Designing a minibinder against a SnoaL-like domain

How can a small helical protein settle on a surface where greasy side chains lie among charged ones and flexible loops? Covering nonpolar groups is favorable, but any polar group stripped of water needs a new partner. That is the problem posed by this target, a SnoaL-like domain-containing protein from leotiomyceta.

Target sequence: MDTSRTSNAEWPSDIPAPAPVKKWLETLFPLLDSKDPDVPEKVARLYTEDAEVHGAAGMAKGTEQIIAARIKSWAVMEERRHELLRVFTSKKDFSDLLLICKLKATLKNGNEVSGEFISHLVFKGDTSVDPKGSLYTIWNDSAPWLKAMGFKIEKPDAE

The starting binder has 74 residues in two helices and no reliable placement on the target.

Starting sequence: MEEEDEEDEEYFEEVVRRQKEKMERLRKVVRRFIKENGQDSDSVQESFDEQLYRVLRRMEEEIERARRRRRERR

Structure prediction before any mutation:
Amino acid sequence: MDTSRTSNAEWPSDIPAPAPVKKWLETLFPLLDSKDPDVPEKVARLYTEDAEVHGAAGMAKGTEQIIAARIKSWAVMEERRHELLRVFTSKKDFSDLLLICKLKATLKNGNEVSGEFISHLVFKGDTSVDPKGSLYTIWNDSAPWLKAMGFKIEKPDAE
Amino acid sequence: MEEEDEEDEEYFEEVVRRQKEKMERLRKVVRRFIKENGQDSDSVQESFDEQLYRVLRRMEEEIERARRRRRERR
């Protein structure tokens, strides 16, 4: 398994993270960048059946919507790479996390764009055994992405 | 055409609305993280406050520039 997307992340130094939580993230990140046909279902298996994933394209609740959202996520992107940069935890069992992440992408129109984003990730289940994501919300500055997709963010002055 | 400019502005306004909602939710989560995790609380606050402020200000400035350009065309 390729772990290079997560292996350089900064984790809290005073609290050891459970191995299954690290494994969960190591599993997710390469899947986000893969177009293999079985990936949408593999991603959905990381979540509870009633999980909410609030992505750039809107909210997906439950397994079927999460699968559909993963398929749609490639609509404008040709190639991409997600990286985990930093992890914060609000609880010693790491069931409630904030993540700083980076995404680089080449869009189908040929433009390249990158940016950082923040994720709020909540697990259900015993994080020392088999955590499942129950809530995943991202936040990012969407302006560079919209501009790279061809939306007119800066309009010329008019008389 | 004016209809194209109006569609772009409506799209930006929707993007900003969604971002503001997400930012408020994220701000509450960050506040909770700081409250419940006293260690490194200043580091966490500085990291997210700077990013939140920059993004919000930039998006609002882009909307105001679009509104000024539209008004000047009239």

All structures and effects here come from a structure prediction model, and real binding may differ. Each design makes swaps in the binder and is compared with the working design, the best so far.

1. What happens with M23P in helix 1 and R58H in helix 2? The design is predicted to bind worse. Neither version docks reliably, so contacts offer no explanation, though proline lacks a backbone NH and may disrupt the helix.

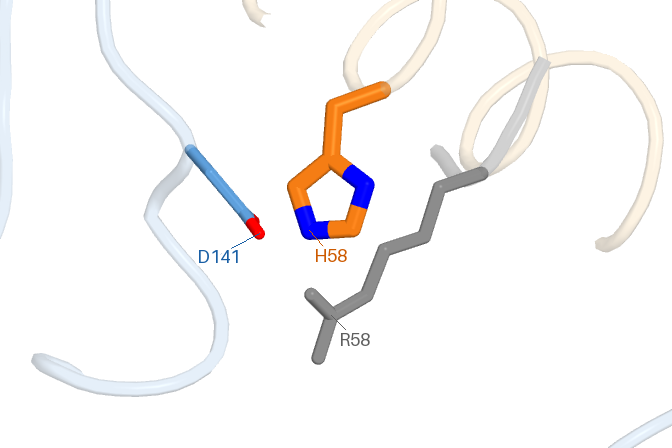
R58H near target D141, with the old side chain gray, the new one orange and target residues blue. In every panel, a dashed line is a polar contact in that particular model; the text goes by what most predictions agree on, which may be fewer bonds.

2. How does the binder fare with Y11F and V29R, both in helix 1? Predicted binding is worse. One swap removes a hydroxyl and the other adds a long, charged side chain, but without a settled pose neither can be blamed.

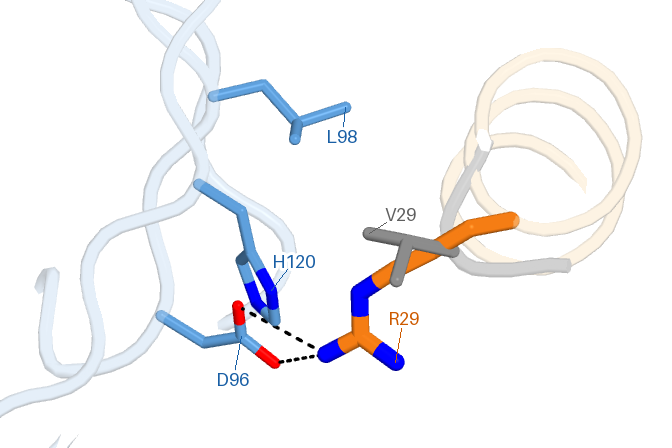
V29R with target D96, L98 and H120.

3. What about E36F in helix 1 with F48Y in helix 2? The design is predicted to bind about as well as before. An extra aromatic ring and a hydroxyl leave its placement uncertain, and the start remains the working design.

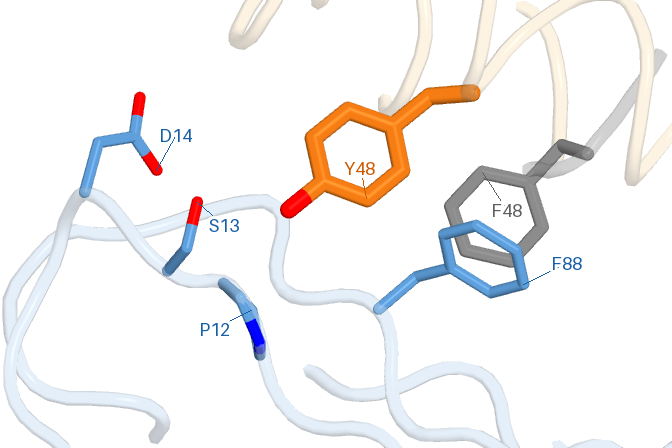
F48Y with target P12, S13, D14 and F88.

4. What comes of F48W and V55L in helix 2? Predicted binding hardly changes. Both side chains grow while staying largely nonpolar, yet the binder still finds no definite position.

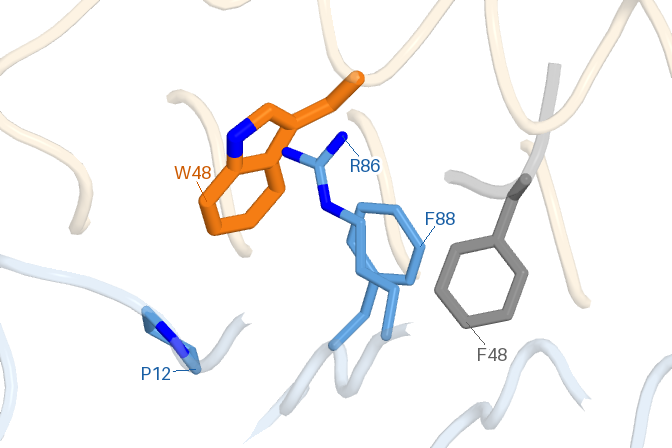
F48W with target P12, R86 and F88.

5. What does V29A do alone in helix 1? This design is predicted to bind worse. No dependable contacts explain why, but both replacements for valine have now appeared in poorer designs, hinting that a medium nonpolar side chain suits the position.

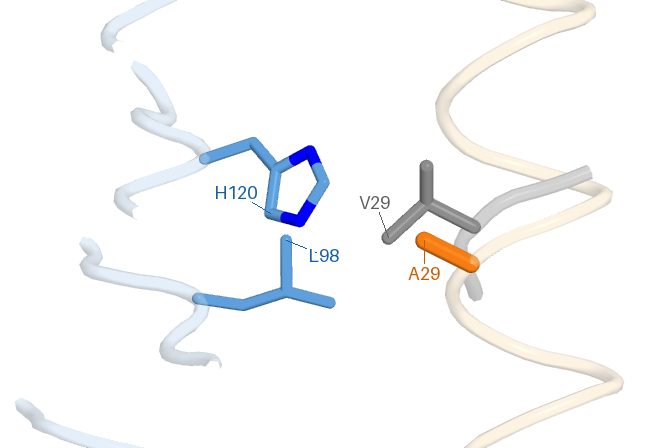
V29A with target L98 and H120.

6. Do E4I and R70I, near the binder's two ends, make a difference? The prediction is essentially unchanged. Trading two charges for isoleucines produces no convincing pose.

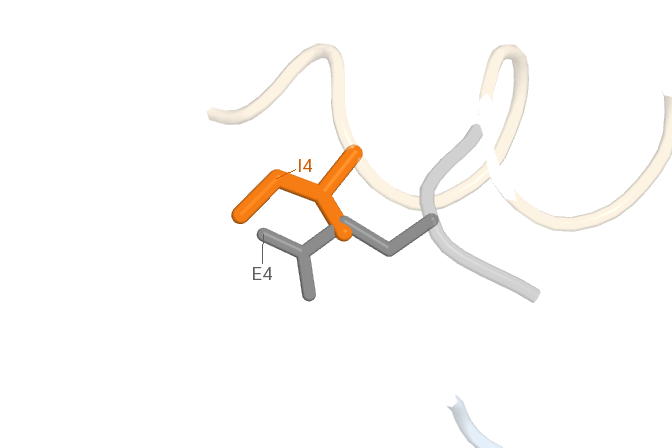
E4I, with no target residue close enough to draw.

7. How do D8S and L26E in helix 1 combine with F48W and M59F in helix 2? Together they are predicted to bind worse. Charging a nonpolar position such as 26 could be costly, but four swaps and no trustworthy pose leave the cause open.

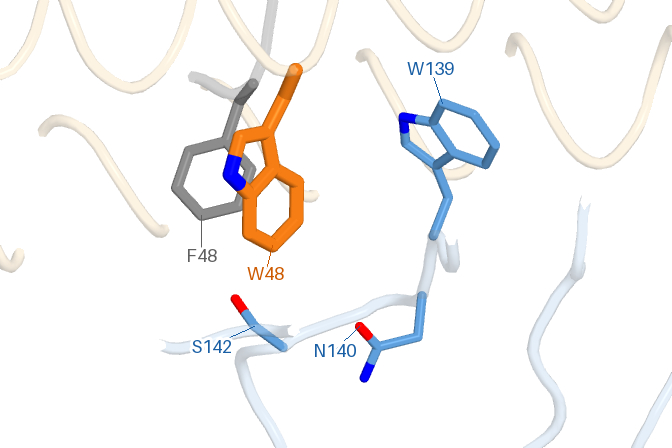
F48W with target W139, N140 and S142.

8. What follows from reversing a charge in helix 1 with D8K? The design is predicted to bind much as before. The lysine rests against target F151, plausibly through its hydrocarbon stem, but the contact brings no clear gain and the swap is not kept.

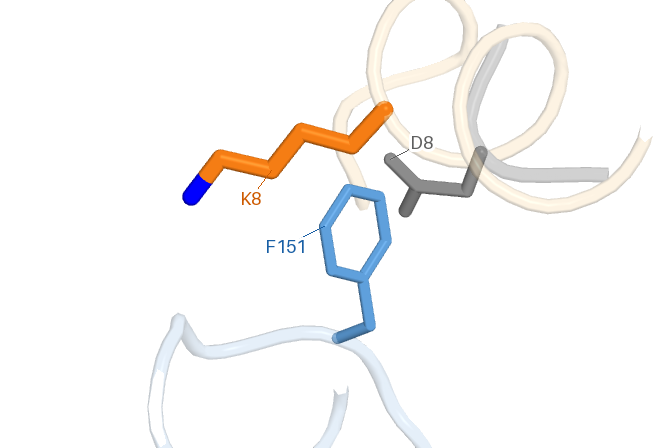
D8K with target F151.

9. What is the effect of V44E in helix 2? Binding is predicted to be worse. An acid replaces a small nonpolar group, and with docking uncertain in both versions, contacts cannot say why that matters.

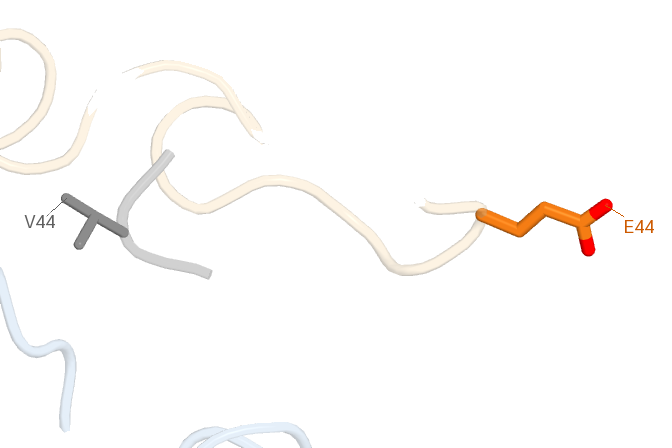
V44E, with no target residue close enough to draw.

10. What about D8N in helix 1 with V55L in helix 2? Predicted binding stays about level. Removing a charge and lengthening a nonpolar side chain leave the pose unresolved.

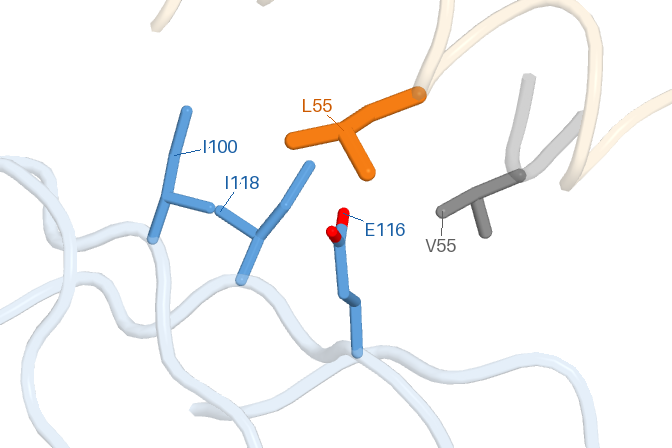
V55L with target I100, E116 and I118.

11. What happens when E62R and R69E exchange charges along helix 2? The binder is predicted to bind worse. Net charge is unchanged, so its distribution may matter, although there is no reliable interface to inspect. The working design is still the start.

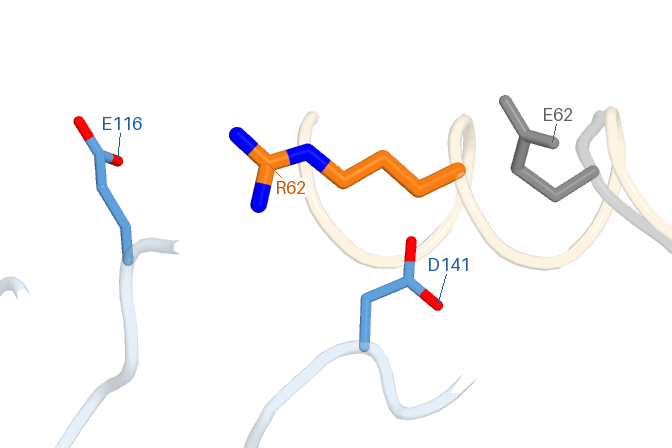
E62R with target E116 and D141.

12. What does R18Y do in helix 1? It is predicted to bind better and becomes the working design. The binder now has a defined pose, in which Y18 hydrogen-bonds to the backbone of target G55 and G58 and lies against G58. Glycines leave the backbone exposed, which probably suits a flat ring tipped with a hydroxyl.

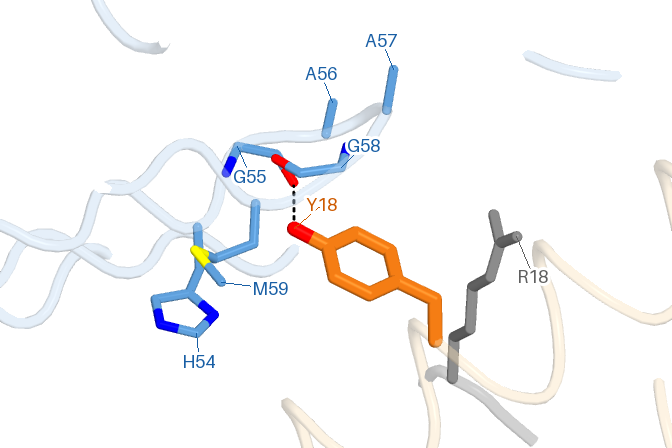
R18Y with the target stretch from H54 to M59.

13. How do M59W and R65Y fare in helix 2? The pair is predicted to bind worse. Binder M59 packed against target W139, whereas the bulkier tryptophan only grazes W139 and D141. Y65 gains packing and a backbone hydrogen bond at target E154 but gives up arginine's salt bridge to D141. Either loss could be responsible.

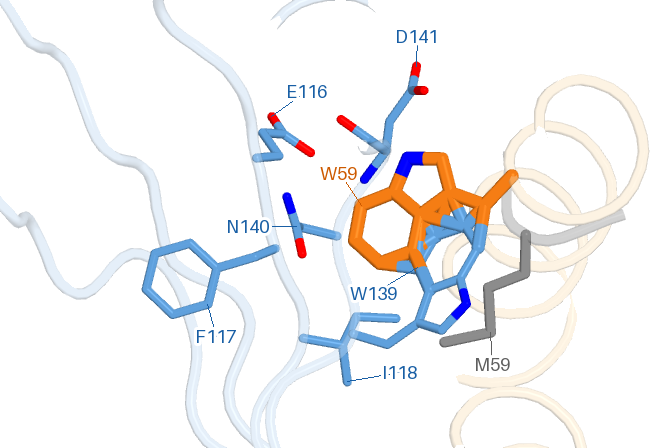
M59W with target E116, I118, W139 and D141.

14. What comes of Y11F in helix 1 with F48E in helix 2? Predicted binding is better, and both swaps are carried forward. Y11 had no lasting target contact, while F11 packs against target F151. Position 48 loses its packing on target R86 and F88, with no steady replacement. The new aromatic contact may outweigh that loss, but neither swap is tested alone.

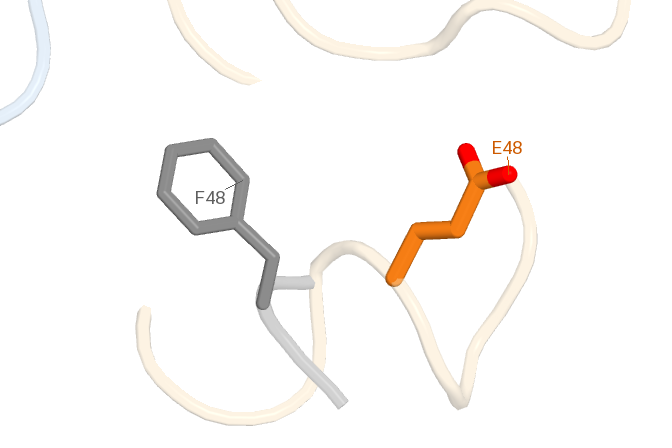
F48E, with no target residue close enough to draw.

15. What about D8L in helix 1 and R65N in helix 2? This design is predicted to bind worse. Both positions lose light contacts, with target F151 and D141 respectively, and the pose shifts. Binder Y18 gains packing on target A56, and Q19 a hydrogen bond to target N140. However, Y18 loses its bond to the G55 backbone, binder F12 leaves target I153, and binder E62 leaves target W139. The damage may therefore lie away from the swaps themselves.

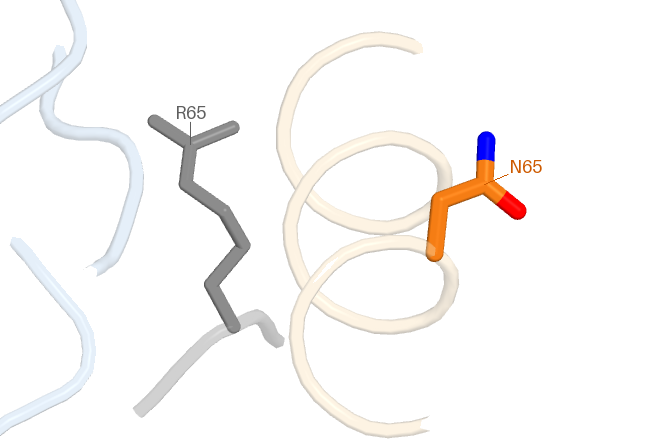
R65N, with no target residue close enough to draw.

16. How does Q19E in helix 1 compare? It is predicted to bind about equally well and is not kept. Glutamine hydrogen-bonded to the backbone of target N140. The glutamate residue instead bonds to target W139 and S142 and packs on S142, but brings its charge near target D141. Repulsion may cancel the benefit of the extra bonds.

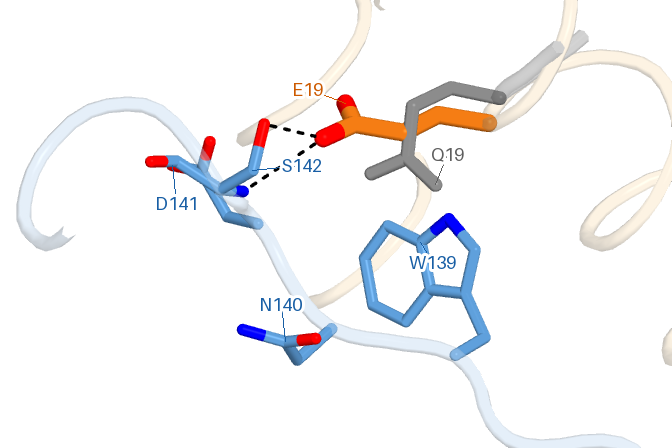
Q19E with target W139, N140, D141 and S142.

17. What do V16Y and E36L do in helix 1? The design is predicted to bind better and takes over as the working design. Position 16 has no steady target contact in either form. E36 only brushed target S90, whereas leucine packs against it. That closer, uncharged fit is a plausible cause, though an indirect contribution from Y16 cannot be excluded.

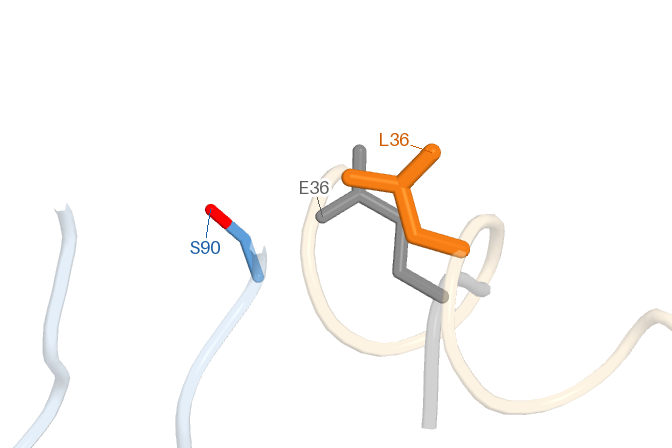
E36L with target S90.

18. What happens with V29A in helix 1 plus Q51R, E62R and R69W in helix 2? Binding is predicted to be far worse, and the defined pose disappears. Binder V29 had packed on target H120, while Q51 hydrogen-bonded to target R86 and packed on F88. E62 had packed on target W139 and D141, bonding to the latter's backbone despite their like charges, and R69 had rested on target E154. An arginine at 51 may repel R86, and V29A was unfavorable alone earlier, but the blame cannot be divided.

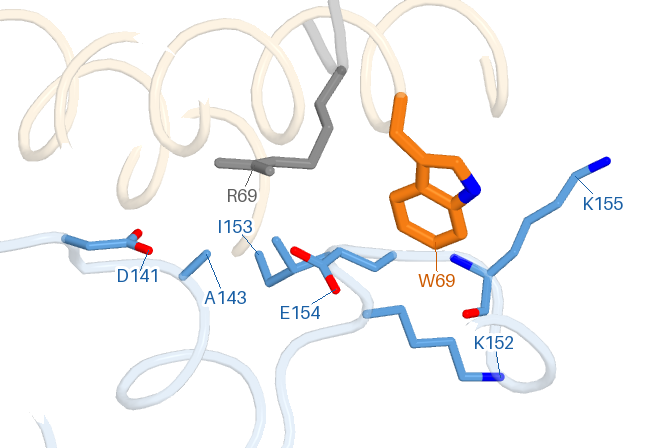
R69W with target D141, A143 and K152 through K155.

19. How do F12L, M23L and F33M in helix 1 fare with R69W in helix 2? They are predicted to bind better, and all four are kept. L12 preserves packing on target L146, F151 and I153, as L23 does on target W139. M33 still covers target F88, T89, S90, L97 and L98 but no longer D96, while W69 loses the contact with target E154. Elsewhere, binder E62 gains hydrogen bonds to target S142, and R65 packs on target A143. Binder F11, R25 and E48 lose contacts with target L146, H54 and F88 respectively. The reshaped nonpolar face may seat better, but no single swap can take the credit.

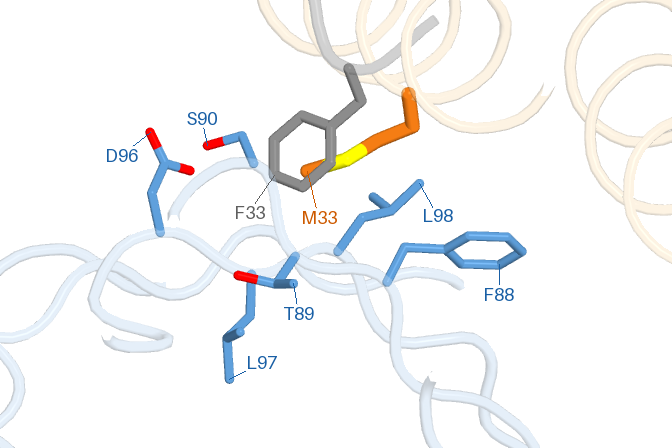
F33M with target F88, T89, S90, D96, L97 and L98.

This last design is the best overall. It has a confidently modelled interface and is predicted to bind far better than the start, carrying Y11F, F12L, V16Y, R18Y, M23L, F33M, E36L, F48E and R69W.

Final sequence: MEEEDEEDEEFLEEVYRYQKEKLERLRKVVRRMIKLNGQDSDSVQESEDEQLYRVLRRMEEEIERARRWRRERR

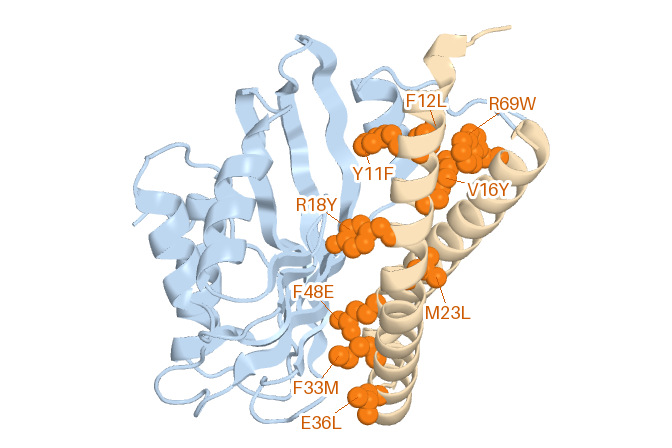
The final complex, with the target pale blue, the binder pale orange and side chains that differ from the start as orange spheres.

So what does this target want from a binder? The predictions most clearly favor tyrosine at binder position 18, against the target's G55 to G58 loop, the only swap to improve predicted binding on its own. They also favor a long nonpolar face. Binder F11 and L12 meet the target patch around F151, L23 and M59 meet target W139, and L26 and V55 meet target I118. Binder V29, V30 and M33 cover target L98, with L52 on target F88 and L36 on target S90. Medium aliphatic side chains do most of this packing.

Around that face, the modelled interface favors matched polar groups. Binder R32, E48, R58 and R65 form salt bridges with target D96, R86, E116 and D141 respectively, while binder Q19, K22 and E62 supply hydrogen bonds. The predictions argue against shrinking binder V29 or charging V44. More tentatively, since these swaps came with others, they discourage a proline within helix 1, large rings at 59, arginine at 51 or 62, and replacing R65.